Student: The target is a BD-FAE-like domain-containing protein from Blautia sp. An46, possibly just one domain of it. Where does our nanobody sit?

Tutor: Across a surface of helices, strands and loops. All structures and binding effects here are computed rather than measured.

Student: The target sequence is MKSSTGENSEIQTAAHGQVDAGTRQIFYLWEEGNMPSETEYTENNGGYADDPGFRPTVRTFPVPEETEVKGAVLICAGGAFQYRSDQYEGTPVAEALSQRGYQSFVVDYRLRPYTQEEGALDLARAVRFVRSHGEEYGIDQEDIAVMGFSAYLFCIRNQGSFCRGI

The starting nanobody, numbered sequentially rather than by an antibody scheme, is QVQLQESGGGSVQAGGSLTLSCAASGYNYERIFMGWFRQAPGKENEGVAAIYYDDDKTTYADSVKGRFTISRDNAKDTVYLRMNSLKPEDTAIYYCASLLVDDERHKIEMYWGQGTQVTVSS

Structure prediction before any mutation:
Amino acid sequence: MKSSTGENSEIQTAAHGQVDAGTRQIFYLWEEGNMPSETEYTENNGGYADDPGFRPTVRTFPVPEETEVKGAVLICAGGAFQYRSDQYEGTPVAEALSQRGYQSFVVDYRLRPYTQEEGALDLARAVRFVRSHGEEYGIDQEDIAVMGFSAYLFCIRNQGSFCRGI
Amino acid sequence: QVQLQESGGGSVQAGGSLTLSCAASGYNYERIFMGWFRQAPGKENEGVAAIYYDDDKTTYADSVKGRFTISRDNAKDTVYLRMNSLKPEDTAIYYCASLLVDDERHKIEMYWGQGTQVTVSS
């Protein structure tokens, strides 16, 4: 849900947000000013998908009320690290898996001109967010999978640990 | 163990057609989707088309809409990608992928084929 006021006060952060596991929500992954970055990105002269003010997010796709919660999955839509092909590799996947009992989370990670390593930090942050709210989402830490397309290492993990994208 | 076997790749002149097949075999997991991804020389992997098993919804990359059609044959556990009006920029290794869930063990698994080459000459 976007605000028309120009402030992002309606979008909470992963660090301080209140989880409502029954609704779709959006959380900024980093507090403003605390996003780790070595890339200096001040102007979009190269036709990049995101402008310098872009803040990485996680979007939640809850399991329907009457469906057994079976686990969680974080999803990174691909797009050659130039865009997020959400229509093909993000939201539809999250919608399908949530209907099957998997609390689903689409990670809108940083793209070029940031590095793939910086984008991986966004995914790692999203994983920590989901792990820290396991009780609210009705999941154990061992039931969290990560999957990615394109530029991130694809990995599905169902037992305790997780694999990260490259 | 699920295995995916692609076939139907090859060389064709621009404007031509090819149909790729992906036959699945192995453990009987509940399938979420099957789809096609491709990797062109010097480029990263990108999604091409997918079909979702619960409602047969299809998705396509913008670059292939109107030219490519994904379909499935459940009796053969096979997914097809019919590629028409091929262009040189469609040249890539095409990978079949399948997303499955194992409801008994609460696992989500993704399987990839080994890829099949499609080459479109100008």
């Amino acid at each position: 849900m976007k605000s028309s006021t120009g402030e992002n006060s309606e979008i909470q952060t992963a660090a301080h947000g209140q989880v409502d596991a029954g609704t779709r929500q959006i959380f900024y992954l980093w507090e403003e000013g605390n996003m780790p970055s070595e890339t200096e990105y001040t102007e979009n002269n190269g036709g990049y998908a995101d402008d310098p003010g872009f803040r990485p997010t996680v979007r939640t796709f809850p399991v329907p009320e009457e469906t057994e919660v079976k686990g969680a999955v974080l999803i990174c839509a691909g797009g050659a690290f130039q865009y997020r092909s959400d229509q093909y590799e993000g939201t539809p996947v999250a919608e399908a898996l949530s209907q099957r009992g998997y609390q689903s989370f689409v990670v809108d990670y940083r793209l070029r001109p940031y590095t793939q390593e910086e984008g991986a930090l966004d995914l790692a942050r999203a994983v920590r967010f989901v792990r820290s709210h396991g009780e609210e989402y009705g999941i154990d830490q061992e039931d969290i999978a990560v999957m990615g397309f394109s530029a991130y290492l694809f990995c599905i993990r169902n037992q305790g640990s997780f694999c990260r994208g490259i | 163990q699920v295995q995916l076997q692609e076939s139907g790749g090859g060389s064709v002149q621009a404007g031509g057609s090819l149909t790729l097949s992906c036959a699945a075999s192995g453990y009987n997991y509940e399938r979420i989707f099957m789809g096609w991804f491709r990797q062109a020389p010097g480029k990263e992997n990108e999604g091409v088309a997918a079909i979702y098993y619960d409602d047969d919804k299809t998705t396509y990359a913008d670059s292939v809409k109107g030219r490519f059609t994904i379909s499935r044959d459940n009796a053969k556990d096979t997914v097809y990608l019919r590629m028409n009006s091929l262009k040189p920029e469609d040249t890539a290794i095409y990978y079949c992928a399948s997303l499955l869930v194992d409801d008994e063990r609460h696992k989500i698994e993704m399987y990839w084929g080994q890829g099949t080459q499609v080459t479109v000459s100008s």

Take the binder swaps Asp54→Leu/Ile108→Thr. In CDR2, Asp54 grazes the target's Arg100; in CDR3, Ile108 packs against its Val73 and Tyr102.

Tutor: The mutant is predicted to bind more weakly, with no reliable pose. Threonine may cover that nonpolar patch poorly, but either swap could be responsible.

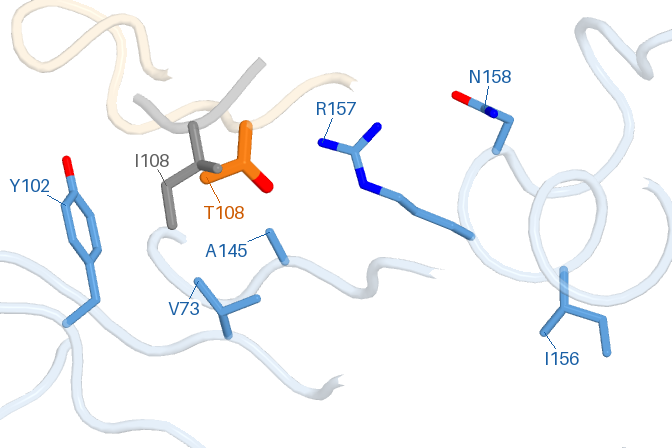
Ile108→Thr near target Val73 and Tyr102, with the old side chain gray, the new one orange and target residues blue. These views use one predicted model apiece and draw its polar contacts as dashes; the text counts only contacts that most of the models share.

Student: What about Glu30→Asp in CDR1? The glutamate lies against the target's Arg100, forming a salt bridge.

Tutor: This is predicted to bind more tightly and becomes the working design. The bridge persists, perhaps held more economically by the shorter acid. Binder Asn45 and Ile108 also gain contacts with target Ile166 and Ser161, respectively.

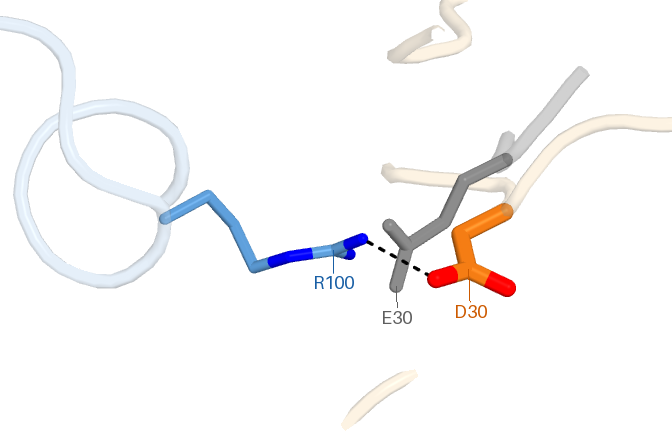
Glu30→Asp beside target Arg100.

Student: And Tyr52→Asn/His106→Asn? Tyr52 in CDR2 rests on target Pro92 and Ala96, and His106 in CDR3 on target Lys70.

Tutor: It is predicted to bind far more weakly, and its placement is uncertain. Losing two rings may remove too much packing surface.

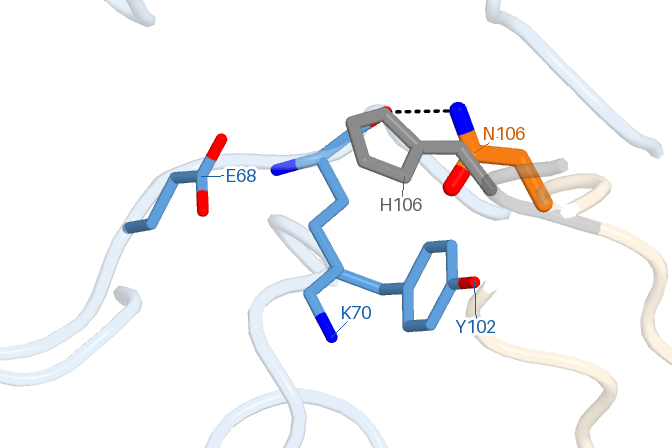
His106→Asn near target Glu68, Lys70 and Tyr102.

Student: Suppose Tyr52→His alone changes that contact with the target's Pro92 and Ala96.

Tutor: The mutant is predicted to bind more weakly. Histidine keeps Pro92 but loses Ala96, apparently uncompensated in this background.

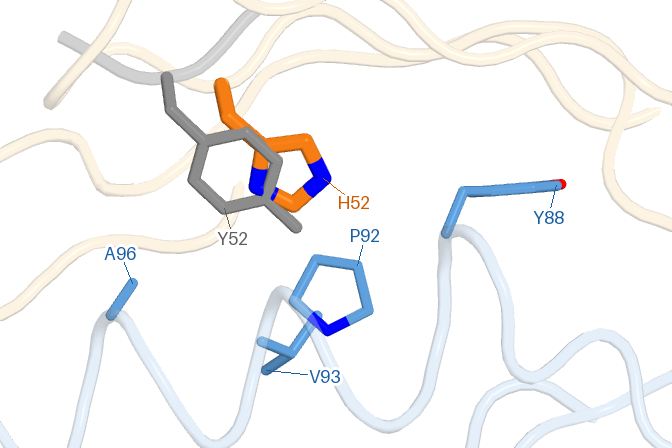
Tyr52→His near target Tyr88, Pro92 and Ala96.

Student: How about Val101→Gly/Asp102→Tyr in CDR3? Val101 leans on the target's Tyr102, which binder Asp102 only brushes.

Tutor: That pair is predicted to bind far more weakly, without a dependable pose. Glycine may sacrifice packing, or the added ring may crowd the loop.

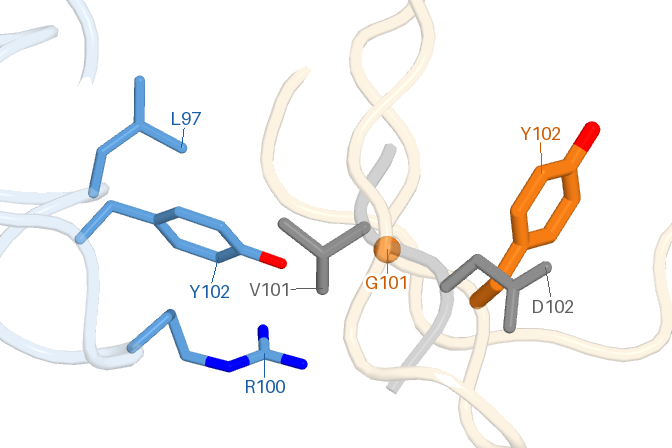
Val101→Gly/Asp102→Tyr laid onto the earlier design's pose, near target Leu97, Arg100 and Tyr102.

Student: Leu99, also in CDR3, contacts target Leu97 and Met147. What does Leu99→Asn do?

Tutor: It is predicted to bind far more weakly, and no convincing pose emerges. An amide among these nonpolar side chains probably gives up water without finding hydrogen-bond partners.

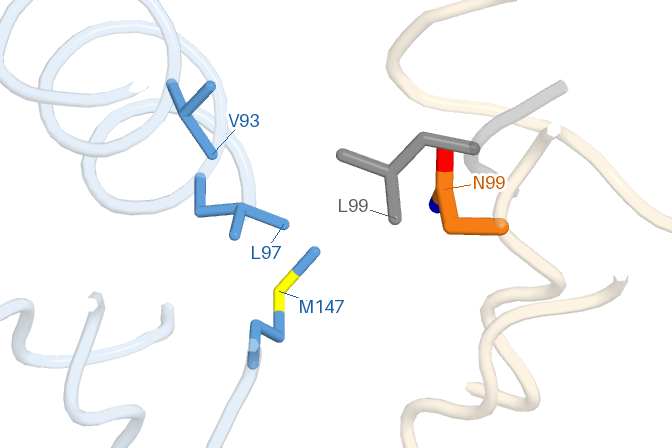
Leu99→Asn near target Val93, Leu97 and Met147.

Student: And Ile108→Leu? The isoleucine now touches target Val73, Leu97 and Tyr102, with a backbone hydrogen bond to Ser161.

Tutor: This one is predicted to bind more weakly, with its position unresolved. The two residues are similarly hydrophobic, so isoleucine's branching near the backbone probably matters.

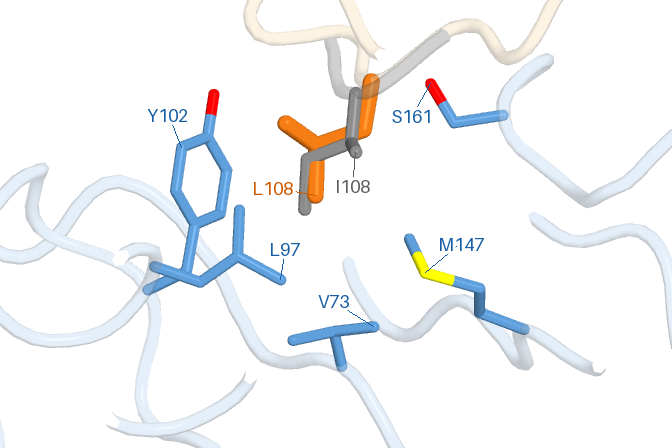
Ile108→Leu near target Val73, Leu97 and Tyr102.

Student: Consider Tyr52→His/Asp103→Gly. Tyr52 covers target Pro92 and Ala96, while Asp103 in CDR3 forms salt bridges with target Lys70 and Arg100.

Tutor: Together they give a new working design, predicted to bind more tightly. His52 hydrogen-bonds to the target's Tyr88 backbone, Gly103 scarcely reaches Lys70, and binder Ile32 picks up Ala96 amid other gains and losses. Since His52 alone was unfavorable, glycine may let the binder settle differently, outweighing the lost bridges.

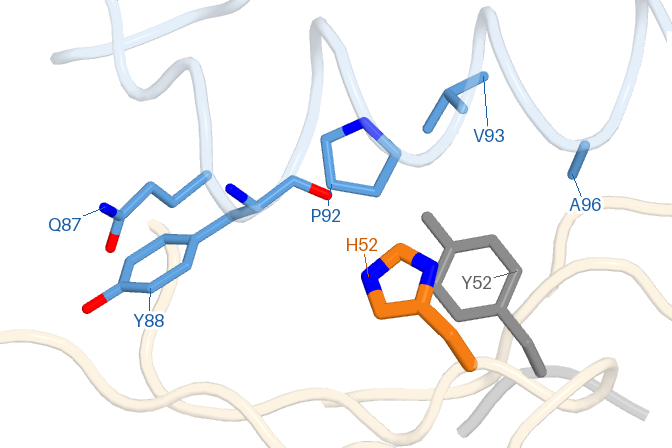
Tyr52→His near target Tyr88, Pro92, Val93 and Ala96.

Student: With Gly103 just skimming the target's Lys70, what happens with Gly103→Ser?

Tutor: It is predicted to bind about as tightly, so glycine stays. Serine hardly touches Lys70 either, and backbone bonds to target Tyr88 shift between framework residues.

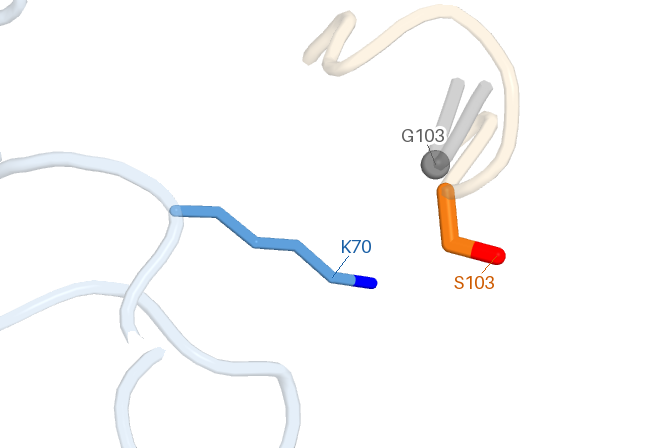
Gly103→Ser beside target Lys70.

Student: What of Asp30→Phe/Gly103→Asn? Asp30 pairs with target Arg100, and Gly103 lies at the edge of Lys70.

Tutor: The mutant is predicted to bind far more weakly and has no trustworthy pose. Phenylalanine cannot form the salt bridge, a plausible cause, though Asn103 may contribute.

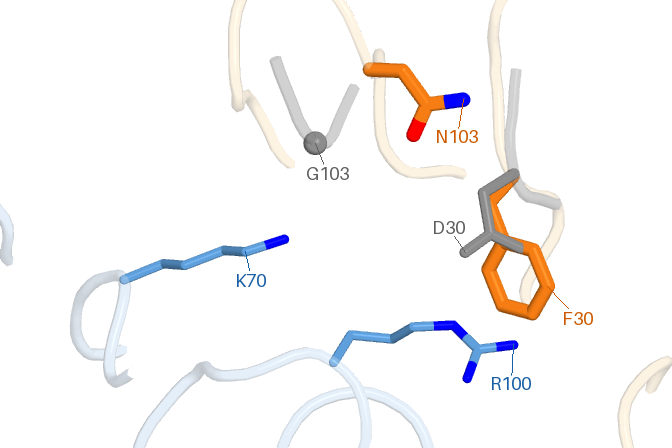
Asp30→Phe/Gly103→Asn near target Arg100 and Lys70.

Student: And Leu99→Ile/Gly103→Ser? Leu99 now sits against target Val93 and Met147; Gly103 still grazes Lys70.

Tutor: This pair is predicted to bind more tightly, and both swaps enter the working design. Ile99 keeps those partners and adds target Phe149, while binder Lys107 gains a backbone bond to target Tyr102. Ser103 remains peripheral and was neutral alone, so isoleucine's fit is the likelier explanation.

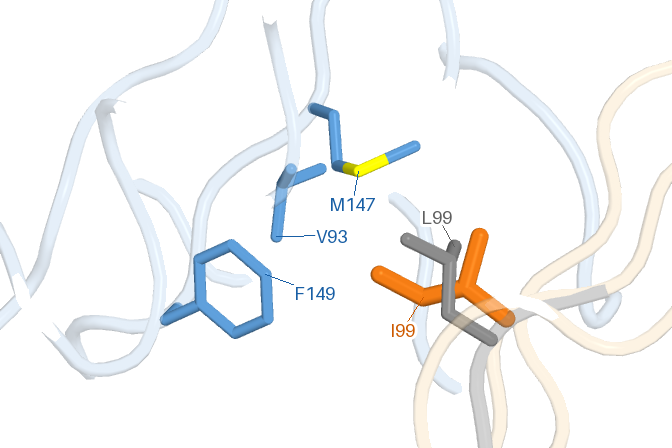
Leu99→Ile among target Val93, Met147 and Phe149.

Student: Then Lys107→Tyr, at the CDR3 residue making that backbone hydrogen bond to target Tyr102?

Tutor: It is predicted to bind more weakly. The bond disappears and the tyrosine makes only glancing contact, suggesting that a side chain can disturb its own backbone's placement.

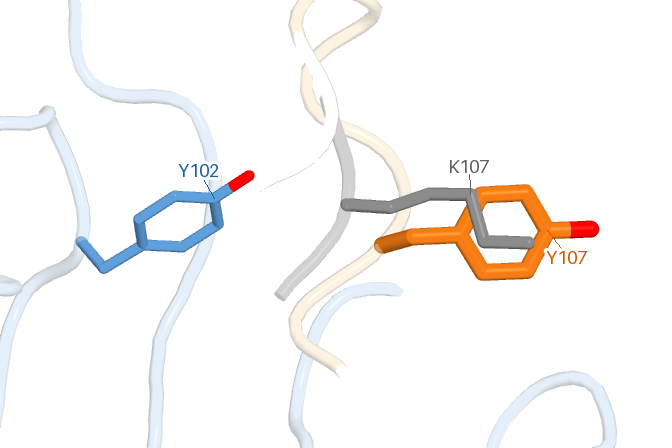
Lys107→Tyr beside target Tyr102.

Student: How does Leu100→Ser/His106→Arg/Tyr111→Val fare in CDR3? His106 touches target Lys70 and bonds through its backbone to target Tyr102; the other two have no lasting target contact.

Tutor: The triple mutant is predicted to bind more tightly and takes over as the working design. Arg106 keeps both contacts and adds a salt bridge to target Glu68. That may explain the gain, though Ser100 and Val111, still without steady contacts, could help indirectly.

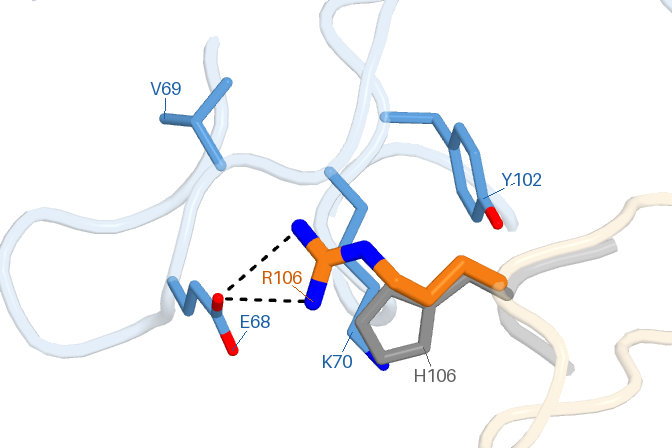
His106→Arg near target Glu68, Lys70 and Tyr102.

Student: Thr59 in CDR2 lies against the target's Tyr88. What about Thr59→Ile?

Tutor: Predicted binding is essentially unchanged, and threonine stays. Isoleucine also rests on Tyr88, but binder His52 loses its packing there and binder Phe33 leaves target Phe149, perhaps offsetting any benefit.

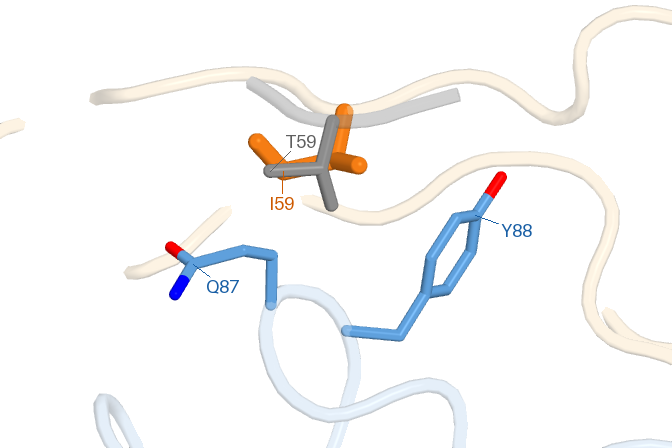
Thr59→Ile near target Gln87 and Tyr88.

Student: Take Ile99→Leu/Val101→Ile/Arg106→Ile. On the target, Ile99 meets Val93, Met147 and Phe149; Val101 meets Arg100; and Arg106 engages Glu68, Lys70 and Tyr102.

Tutor: This combination is predicted to bind far more weakly. Leu99 retains only Met147, and Ile106 loses the Glu68 bridge. Those losses probably outweigh Ile101's added contacts with target Leu97 and Tyr102, though the individual effects cannot be separated.

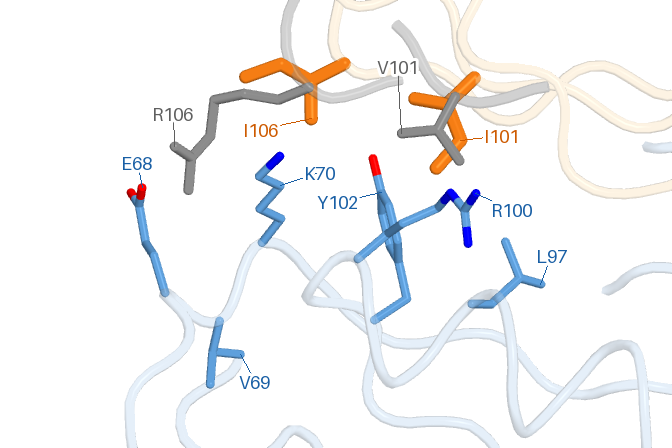
Arg106→Ile and Val101→Ile near target Glu68, Lys70, Leu97, Arg100 and Tyr102.

Student: And His52→Val/Ile108→Leu? His52 hydrogen-bonds to the target's Tyr88 backbone and packs against Tyr88 and Pro92; Ile108 covers target Val73, Leu97 and Tyr102.

Tutor: It is predicted to bind far more weakly, with no credible pose. Valine's side chain cannot make that hydrogen bond, and Leu108 was already unfavorable alone, so both may contribute.

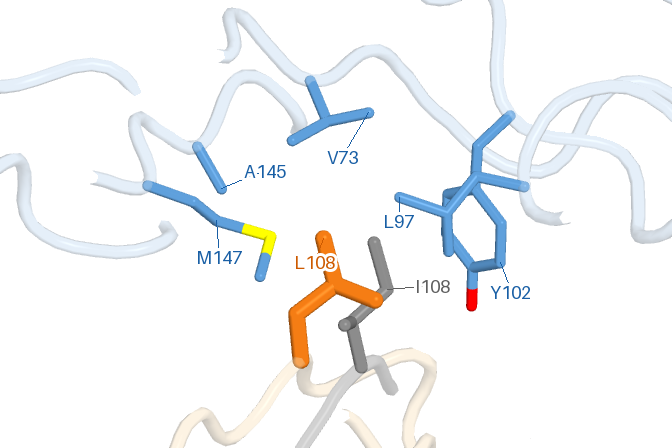
Ile108→Leu near target Val73, Leu97, Tyr102 and Met147.

Student: Which design comes out best overall?

Tutor: The one carrying Glu30→Asp/Tyr52→His/Leu99→Ile/Leu100→Ser/Asp103→Ser/His106→Arg/Tyr111→Val. It is predicted to bind far more tightly than the start, with a confidently modelled interface.

Its sequence is QVQLQESGGGSVQAGGSLTLSCAASGYNYDRIFMGWFRQAPGKENEGVAAIHYDDDKTTYADSVKGRFTISRDNAKDTVYLRMNSLKPEDTAIYYCASISVDSERRKIEMVWGQGTQVTVSS

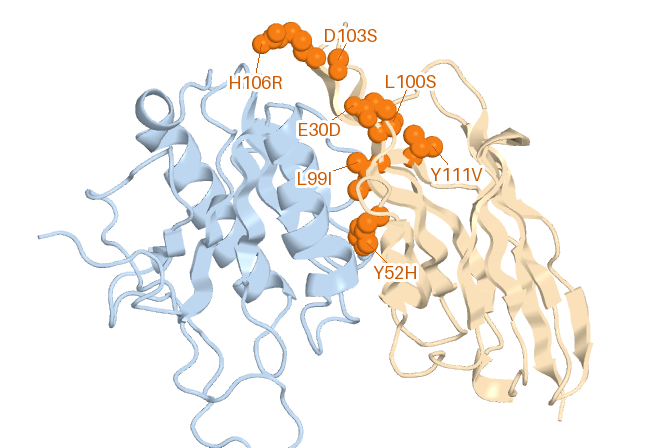
The final complex, with the target pale blue, the binder pale orange and side chains that differ from the start as orange spheres.

Student: So what does this target want from a binder?

Tutor: The predictions favor a nonpolar core with carefully matched shapes: binder Ile99 against target Val93, Met147 and Phe149, and binder Ile108 against target Val73, Leu97 and Tyr102. Around it they favor complementary charges, with binder Asp30 facing target Arg100 and binder Arg106 facing target Glu68, although the arginine never appears as a lone swap.

Backbone hydrogen bonds to target Tyr88 and Tyr102 support the modelled interface. Binder His52 suits the Tyr88 region, but its benefit appears only alongside a small, uncharged residue at binder position 103, either glycine or serine. Binder position 59 tolerates threonine or isoleucine.

The predictions argue against asparagine at binder position 99, leucine at 108 and tyrosine at 107. More tentatively, since the evidence comes from combined swaps, they discourage removing the acid at 30 or stripping the side chain from 101.